Designing a nanobody against an IPExxxVDY family protein

The target, a bacterial IPExxxVDY family protein or possibly one domain of it: MFFNRIKTKSSQRFLTTVLNSRNKEFNSDKIQSVGIIFDYNNFQDYDFFKLMFTDLGLNINRLRFIAMIDSEKDQPNSWDAFYSKENFDWLGHCKNVEVNEFVNFPFDLLLSYYKPNSYELNIVTAMSKANFKVGLSAEDKRLHDLILEIEPKDTSTFKTELIKYLKTLNKI

The starting nanobody: EVQLVESGGGLVQAGGSLGLSCSASGLTFSRNRFGWYRQAPGKQREFVARITAEGRTNYADTVKGRFTISRDNAKNTVYLQMNSLKPEDTAVYYCSSKSIFSPQYWGQGTLVTVSS

This is the structural model for those sequences.
């Protein structure tokens, strides 16, 4: 209990430090690369996003996913990238190589396609060098540039609203 | 060009042991996950073992306790130590790799035959 309180304070300090250090860069007015973060137990429909962005003209090779799972023992038998709470140290730093590669890639668009206020989901959003960040939760508004408060299962509404805003912002 | 080259396959008697190697080139070894898969004649390719870039391992239930996957980043090599071999382990064994920004790569395979 005492150690959990110290760990929680350290991880929240790290999150705040990362958010305060964000260098927002514009590489292009149009979206040409997309990163997507899932909470795997709550959403697993990779094909919806592959189809949506392909229909918008995105090269499928410019779309990347990373998903949080509950434990390393629950790792799905697919070659998609996964991480878990076990990949974080006492200071809240992630030791997962694929997370590090994902967050250091300067995506034009990041979709934080999750609702839970989880440190492990939020810190990956915060560390991402993506130019434009879209999320589903307003619980920490520092995380995103645009918030669409839509349930993950409602992919139809999400698609409609996302496309509307991206067109309005001249990003597609 | 990415290449995965398996070696160490052969004929072994049931109860014996065999070590497989997979030499990787044309990729950043330390950023890749690696796995072993196997395919017996007339059957679908099946998962055997996987090792993450950080060295964490996962095994199929049919091989747990008998097989050990390992990696040596200095030699760009992945290993599969197979102990207590059974005739049912007879298959072509394939090395595979992937990272978050790469396609999945496959080796050409090495044949393991376990005789009674």
């Amino acid at each position: 209990m005492f150690f959990n309180r110290i760990k929680t304070k350290s991880s929240q300090r790290f999150l705040t430090t990362v958010l305060n250090s964000r260098n927002k860069e514009f590489n292009s007015d149009k979206i040409q690369s997309v990163g997507i973060i899932f909470d795997y137990n709550n959403f697993q429909d990779y094909d919806f996003f592959k189809l949506m962005f392909t229909d918008l003209g995105l090269n499928i090779n410019r779309l990347r996913f990373i998903a949080m799972i509950d434990s390393e023992k629950d790792q799905p038998n697919s070659w998609d990238a996964f991480y878990s709470k076990e990949n974080f140290d006492w200071l809240g730093h992630c030791k997962n190589v694929e997370v590090n590669e994902f967050v250091n890639f300067p995506f034009d668009l990041l979709l934080s396609y999750y609702k839970p206020n989880s440190y492990e989901l939020n810190i990956v959003t915060a560390m991402s060098k993506a130019n434009f960040k879209v999320g589903l939760s307003a619980e920490d508004k520092r995380l995103h540039d645009l918030i669409l408060e839509i349930e993950p299962k409602d992919t139809s509404t999400f698609k409609t609203e996302l496309i509307k805003y991206l067109k309005t912002l001249n990003k597609i | 060009e990415v290449q995965l080259v398996e070696s160490g396959g052969g004929l072994v008697q049931a109860g014996g042991s065999l070590g497989l190697s997979c030499s990787a080139s044309g990729l950043t070894f330390s950023r890749n996950r690696f796995g072993w898969y196997r395919q017996a004649p007339g059957k679908q390719r099946e998962f055997v073992a996987r090792i993450t870039a950080e060295g964490r391992t996962n095994y199929a239930d049919t091989v747990k306790g008998r097989f050990t996957i390992s990696r040596d980043n200095a030699k760009n090599t992945v290993y599969l130590q197979m102990n207590s071999l059974k005739p049912e382990d007879t298959a072509v064994y394939y090395c595979s790799s992937k990272s978050i920004f790469s396609p999945q790569y496959w080796g050409q395979g090495t044949l393991v035959t376990v005789s009674s």

Residues are numbered sequentially along each chain, without an antibody numbering scheme. All structures and binding effects here are computed by a prediction model, and none is measured at the bench.

The site combines a target loop carrying W79, a helix running through V97, E98, E101 and F102, and R64 on a strand. At the start, the binder's CDR1 arginines R31 and R33 form salt bridges with target E101 and E98, while CDR2 reaches target E72, N96 and V97. In CDR3, I100 and F101 lie against the helix, with F101 extending to target F105 and F107. Framework Y37 and several other binder side chains gather around W79. Replacements are always in the binder, and each step builds on the current lead, initially this design.

What happens with S30G/R56S, in CDR1 and CDR2? Predicted affinity is higher, and this becomes the current lead. Binder position 56 trades its salt bridge with target E72 for a hydrogen bond, while G30 just grazes target V97. Binder R50 and T52 also gain contacts with the target loop at Q75, N77 and S78. The shorter serine may let CDR2 settle closer, though the two effects cannot be separated.

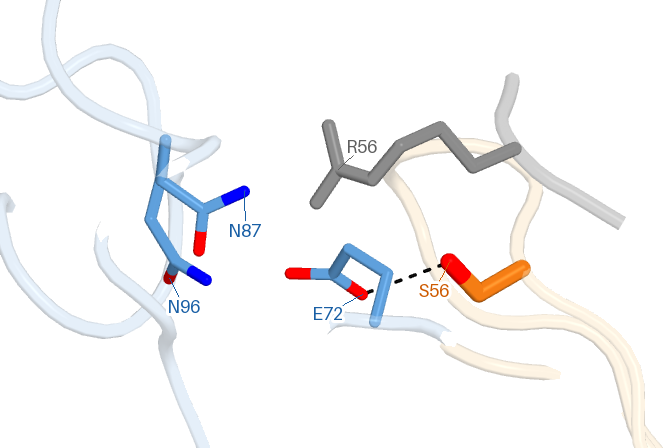
R56S near target E72, N87 and N96, with the old side chain gray, the new one orange and target residues blue. Only one of the repeated predictions is pictured each time, with dashes for its possible hydrogen bonds; the text goes by what most predictions agree on, which may be fewer bonds.

How does S97M/Q104W in CDR3 fare? It is a far poorer predicted binder. Binder S97 only brushes target W79 and Q104 rests against it, but the variant has no reliable placement. Two larger side chains may crowd this region.

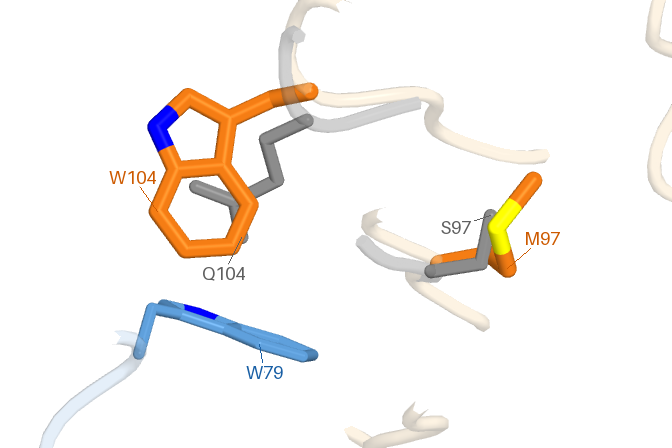
Q104W and S97M beside target W79, overlaid on the earlier pose.

What about R33M/G35N in CDR1? The modelled interface deteriorates sharply, leaving the binding geometry uncertain. Binder R33 lies against target W79, hydrogen-bonds to the D80 backbone and pairs with E98. Methionine cannot supply those polar interactions, and asparagine adds bulk where G35 skims W79, so either could be responsible.

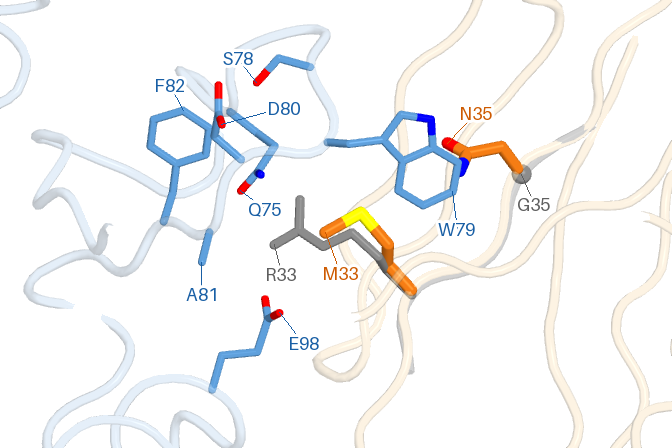
R33M and G35N near target W79, D80 and E98, overlaid on the earlier pose.

Where does R31E/F34V, also in CDR1, take us? Predicted affinity is much lower, with no dependable arrangement of the complex. Glutamate at binder position 31 turns the partner of target E101 into a like charge, which probably repels. F34 hardly meets target W79, but shrinking it could disturb the nanobody's core.

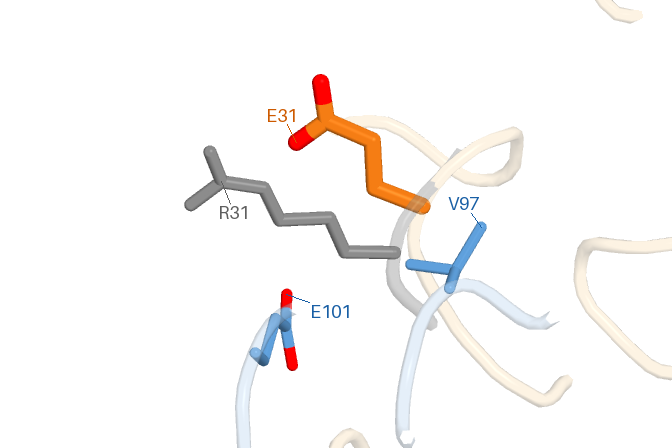
R31E beside target V97 and E101.

And Q104L alone, in CDR3? This is a better predicted binder and takes over as the current lead. Both glutamine and leucine lie against target W79, so the contact partner is unchanged. A nonpolar side chain plausibly suits the indole ring better than an amide does.

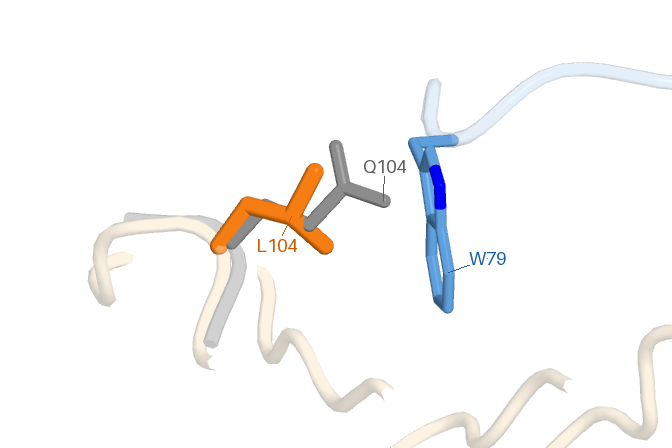
Q104L beside target W79.

What does I100W do in CDR3? The modelled interface deteriorates greatly. Tryptophan keeps the backbone hydrogen bond to target R64 and adds packing on R64 and F65, but gives up isoleucine's contacts with E98. Its binder neighbour F101 also loses touch with target E101 and F102. The large ring seems to make its contacts at the expense of the surrounding fit.

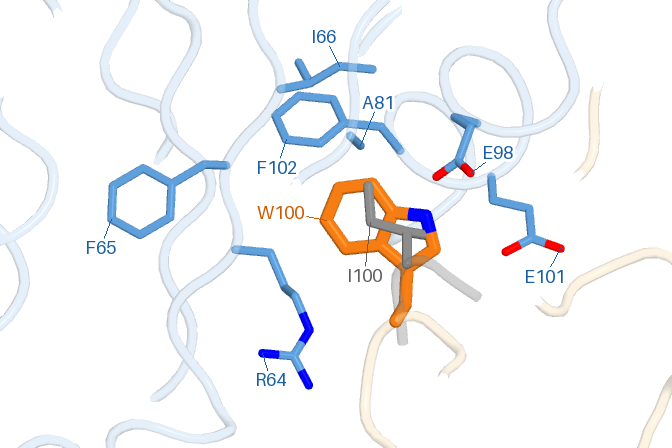
I100W among target R64, F65, A81, E98, E101 and F102.

How does R31Y/I100T compare with the current lead? It is a much poorer predicted binder. Binder Y31 still lies against target V97 and E101, but cannot form the salt bridge. T100 touches target R64 and hydrogen-bonds to E98, yet loses the packing on A81, E101 and F102. Lost charge pairing and lost nonpolar cover may both contribute.

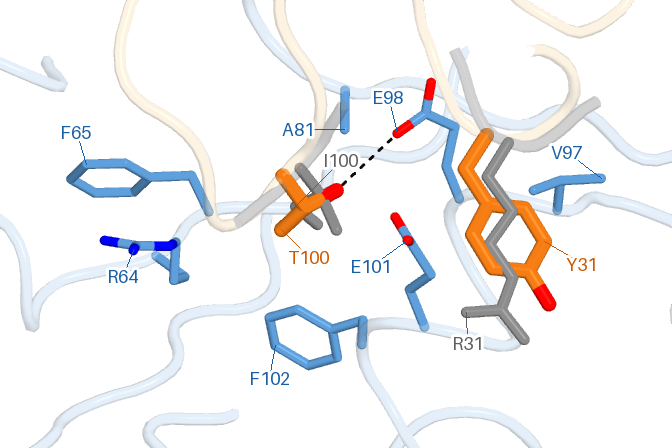
I100T and R31Y near target R64, V97, E98, E101 and F102.

What follows from R33K/I100L? Predicted affinity is higher, and both replacements enter the current lead. Binder K33 preserves arginine's interactions with target W79, D80 and E98. L100 keeps target E101 and F102 and the backbone bond to R64, while shifting from A81 and E98 toward R64. Each retains its predecessor's chemistry in a different shape, which may refine the fit, although the contacts do not show which matters more.

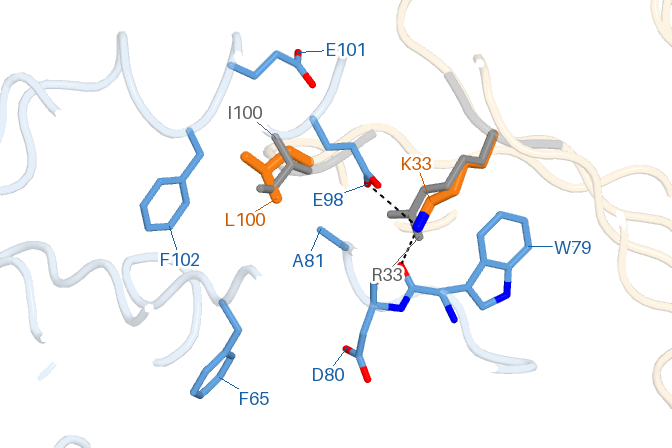
I100L and R33K near target W79, D80, E98, E101 and F102.

What comes of R50G/F101W, in CDR2 and CDR3? The modelled interface deteriorates. Binder R50 hydrogen-bonds to target N77 and the S78 backbone and rests on S78 and W79, whereas glycine holds none of them. Binder W101 still meets target R64, F105 and F107, but loses E101 and the backbone bond to R64. Either loss could explain the result.

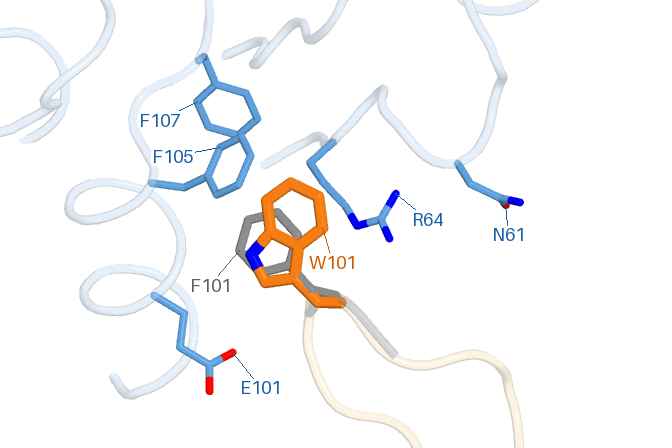
F101W near target R64, E101, F105 and F107.

How about L100K/L104Q in CDR3? Predicted affinity is far lower, and the binder cannot be placed with confidence. Glutamine undoes the earlier favourable replacement against target W79. Lysine puts a positive charge where binder L100 sits by target F102 and the positive R64, which is probably an additional cost.

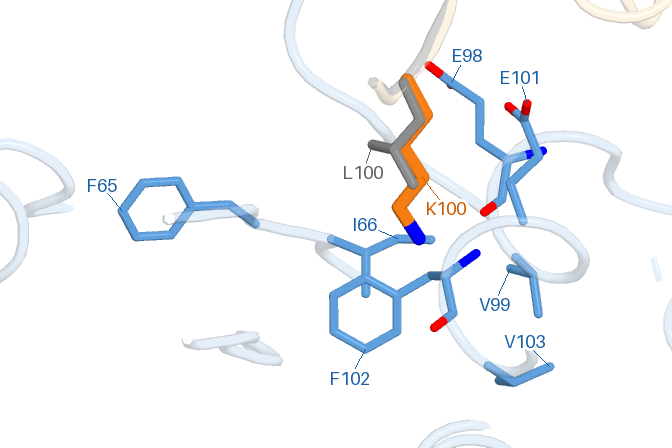
L100K near target F65, E98, E101 and F102, overlaid on the earlier pose.

What is the effect of N58T in CDR2? Predicted affinity is about the same, and the current lead stays. Binder N58 hydrogen-bonds to the target Q75 backbone and touches N77, while threonine only grazes Q75. Binder T52 loses its Q75 contact too. These interactions apparently contribute little.

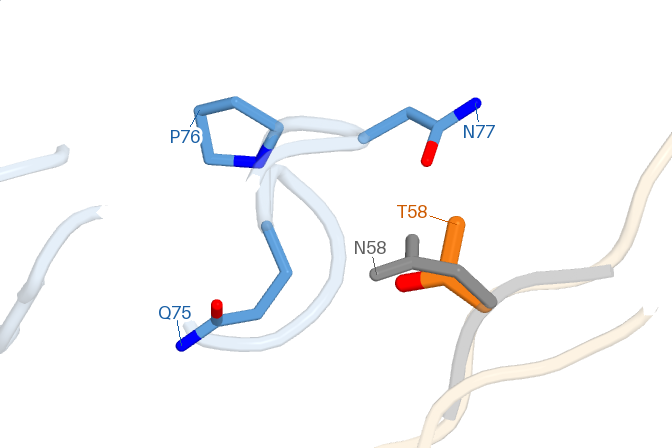
N58T beside target Q75, P76 and N77.

What does L104D bring to CDR3? The variant is a poorer predicted binder. Aspartate makes no lasting contact where leucine lay against target W79, and binder S96 also loses that ring. With leucine outperforming both glutamine and aspartate, a nonpolar partner for W79 looks preferable here.

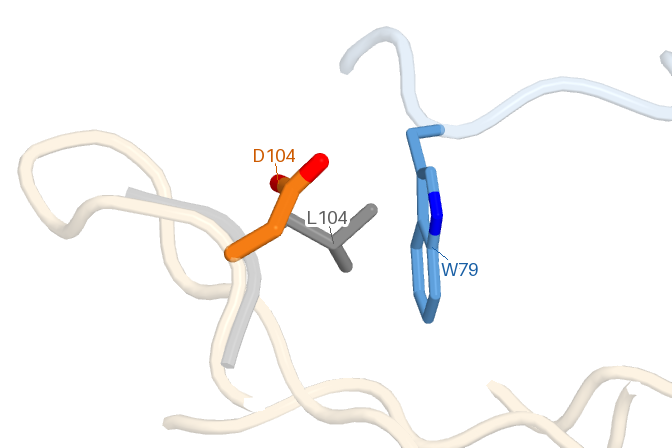
L104D beside target W79.

How do two tyrosines, R50Y/F101Y, fare? The modelled interface deteriorates severely, with no trustworthy pose. Binder position 50 loses the arginine that bonds to target N77 and S78, and position 101 gains a hydroxyl near target F105 and F107. A rigid ring may fit the loop badly, or the hydroxyl may be costly to bury.

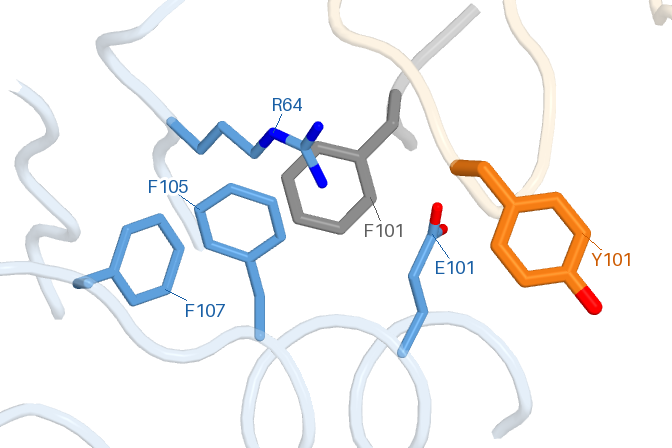
F101Y near target R64, E101, F105 and F107.

What if G30S/K33R restores two starting residues in CDR1? Predicted affinity is lower. Binder position 30 still skims target V97, and R33 makes the same contacts as lysine with W79, D80 and E98. Only binder N58's contact with target N77 disappears, so the contacts explain little. At least one of G30 and K33 evidently helps.

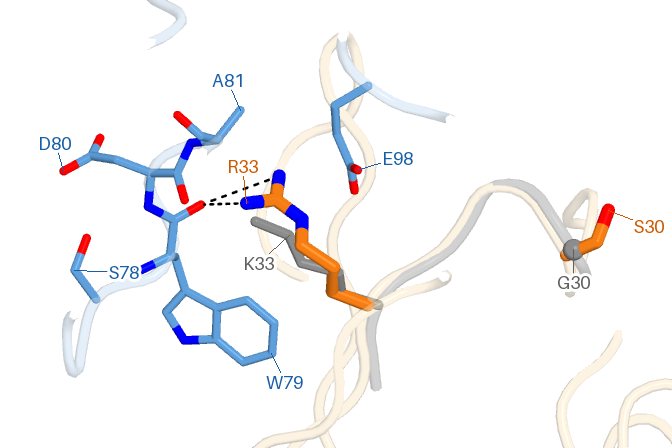
K33R and G30S, with target S78, W79, D80, A81 and E98.

Does T28D/N32F in CDR1 make a difference? The modelled interface is essentially no better or worse, so the current lead is kept. Neither binder position holds a steady target contact before or after, which probably explains the tolerance, although binder R31 and N58 lose some packing.

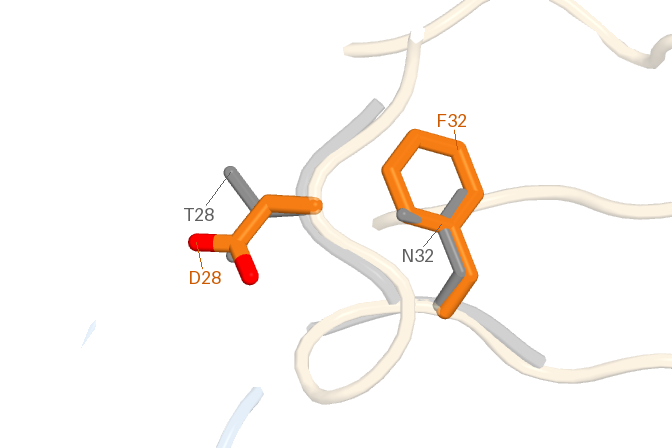
T28D and N32F, with no target residue close enough to draw.

What happens under N58M/S96K, in CDR2 and CDR3? This is a poorer predicted binder. Binder M58 lies along target P76 and N77 without the hydrogen bond to Q75, and K96 touches W79 as serine did. Binder K33 loses packing on target E98, and R50 loses its bond to S78. Since threonine is tolerated at 58, crowding by lysine near W79 is plausible, but unproven.

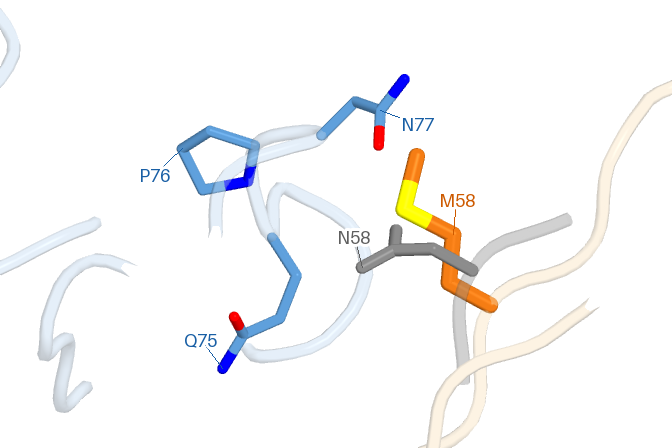
N58M beside target Q75, P76 and N77.

And R50V/N58Y in CDR2? Predicted affinity is lower. Binder Y58 hydrogen-bonds to target Q75 and the E72 backbone, while V50 keeps W79 but loses N77 and S78. Tyrosine's new bonds may not make up for arginine's. Every variant lacking R50 falls behind, though each carries a second replacement.

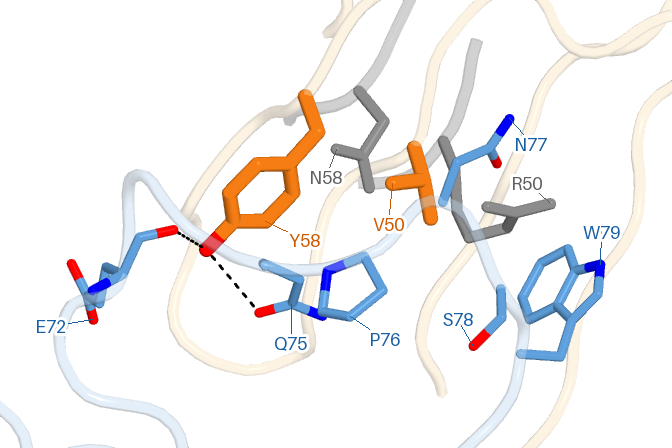
N58Y and R50V near target E72, Q75, N77, S78 and W79.

The best design overall carries S30G/R33K/R56S/I100L/Q104L. It is a far better predicted binder than the start, with a confidently modelled interface.

Its sequence is: EVQLVESGGGLVQAGGSLGLSCSASGLTFGRNKFGWYRQAPGKQREFVARITAEGSTNYADTVKGRFTISRDNAKNTVYLQMNSLKPEDTAVYYCSSKSLFSPLYWGQGTLVTVSS

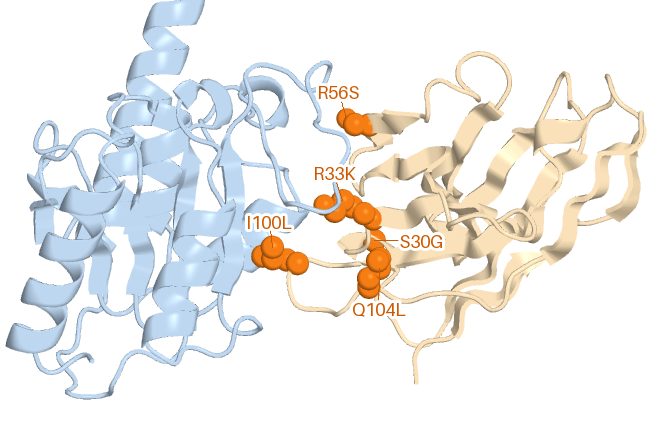
The final complex, with the target pale blue, the binder pale orange and side chains that differ from the start as orange spheres.

What does this target want from a binder? The predictions favour surrounding target W79 with binder Y37, S96, K98 and a nonpolar leucine at 104, the one gain traced to a single replacement. They favour a medium-sized aliphatic residue at binder position 100 and phenylalanine at 101, covering target F102, F105 and F107 while their backbones bond to R64. Positive side chains at binder positions 31 and 33 suit target E101 and E98, and R50 suits the N77 and S78 loop. Small residues at 30 and 56 are favoured as a pair, while 28, 32 and 58 allow some variation.

The clearest things to avoid are tryptophan at binder position 100 and aspartate at 104. On the less certain evidence of paired replacements, the predictions also disfavour polar residues at 100, enlarging F101, adding bulk around target W79, and removing the positive side chains at 31, 33 or 50.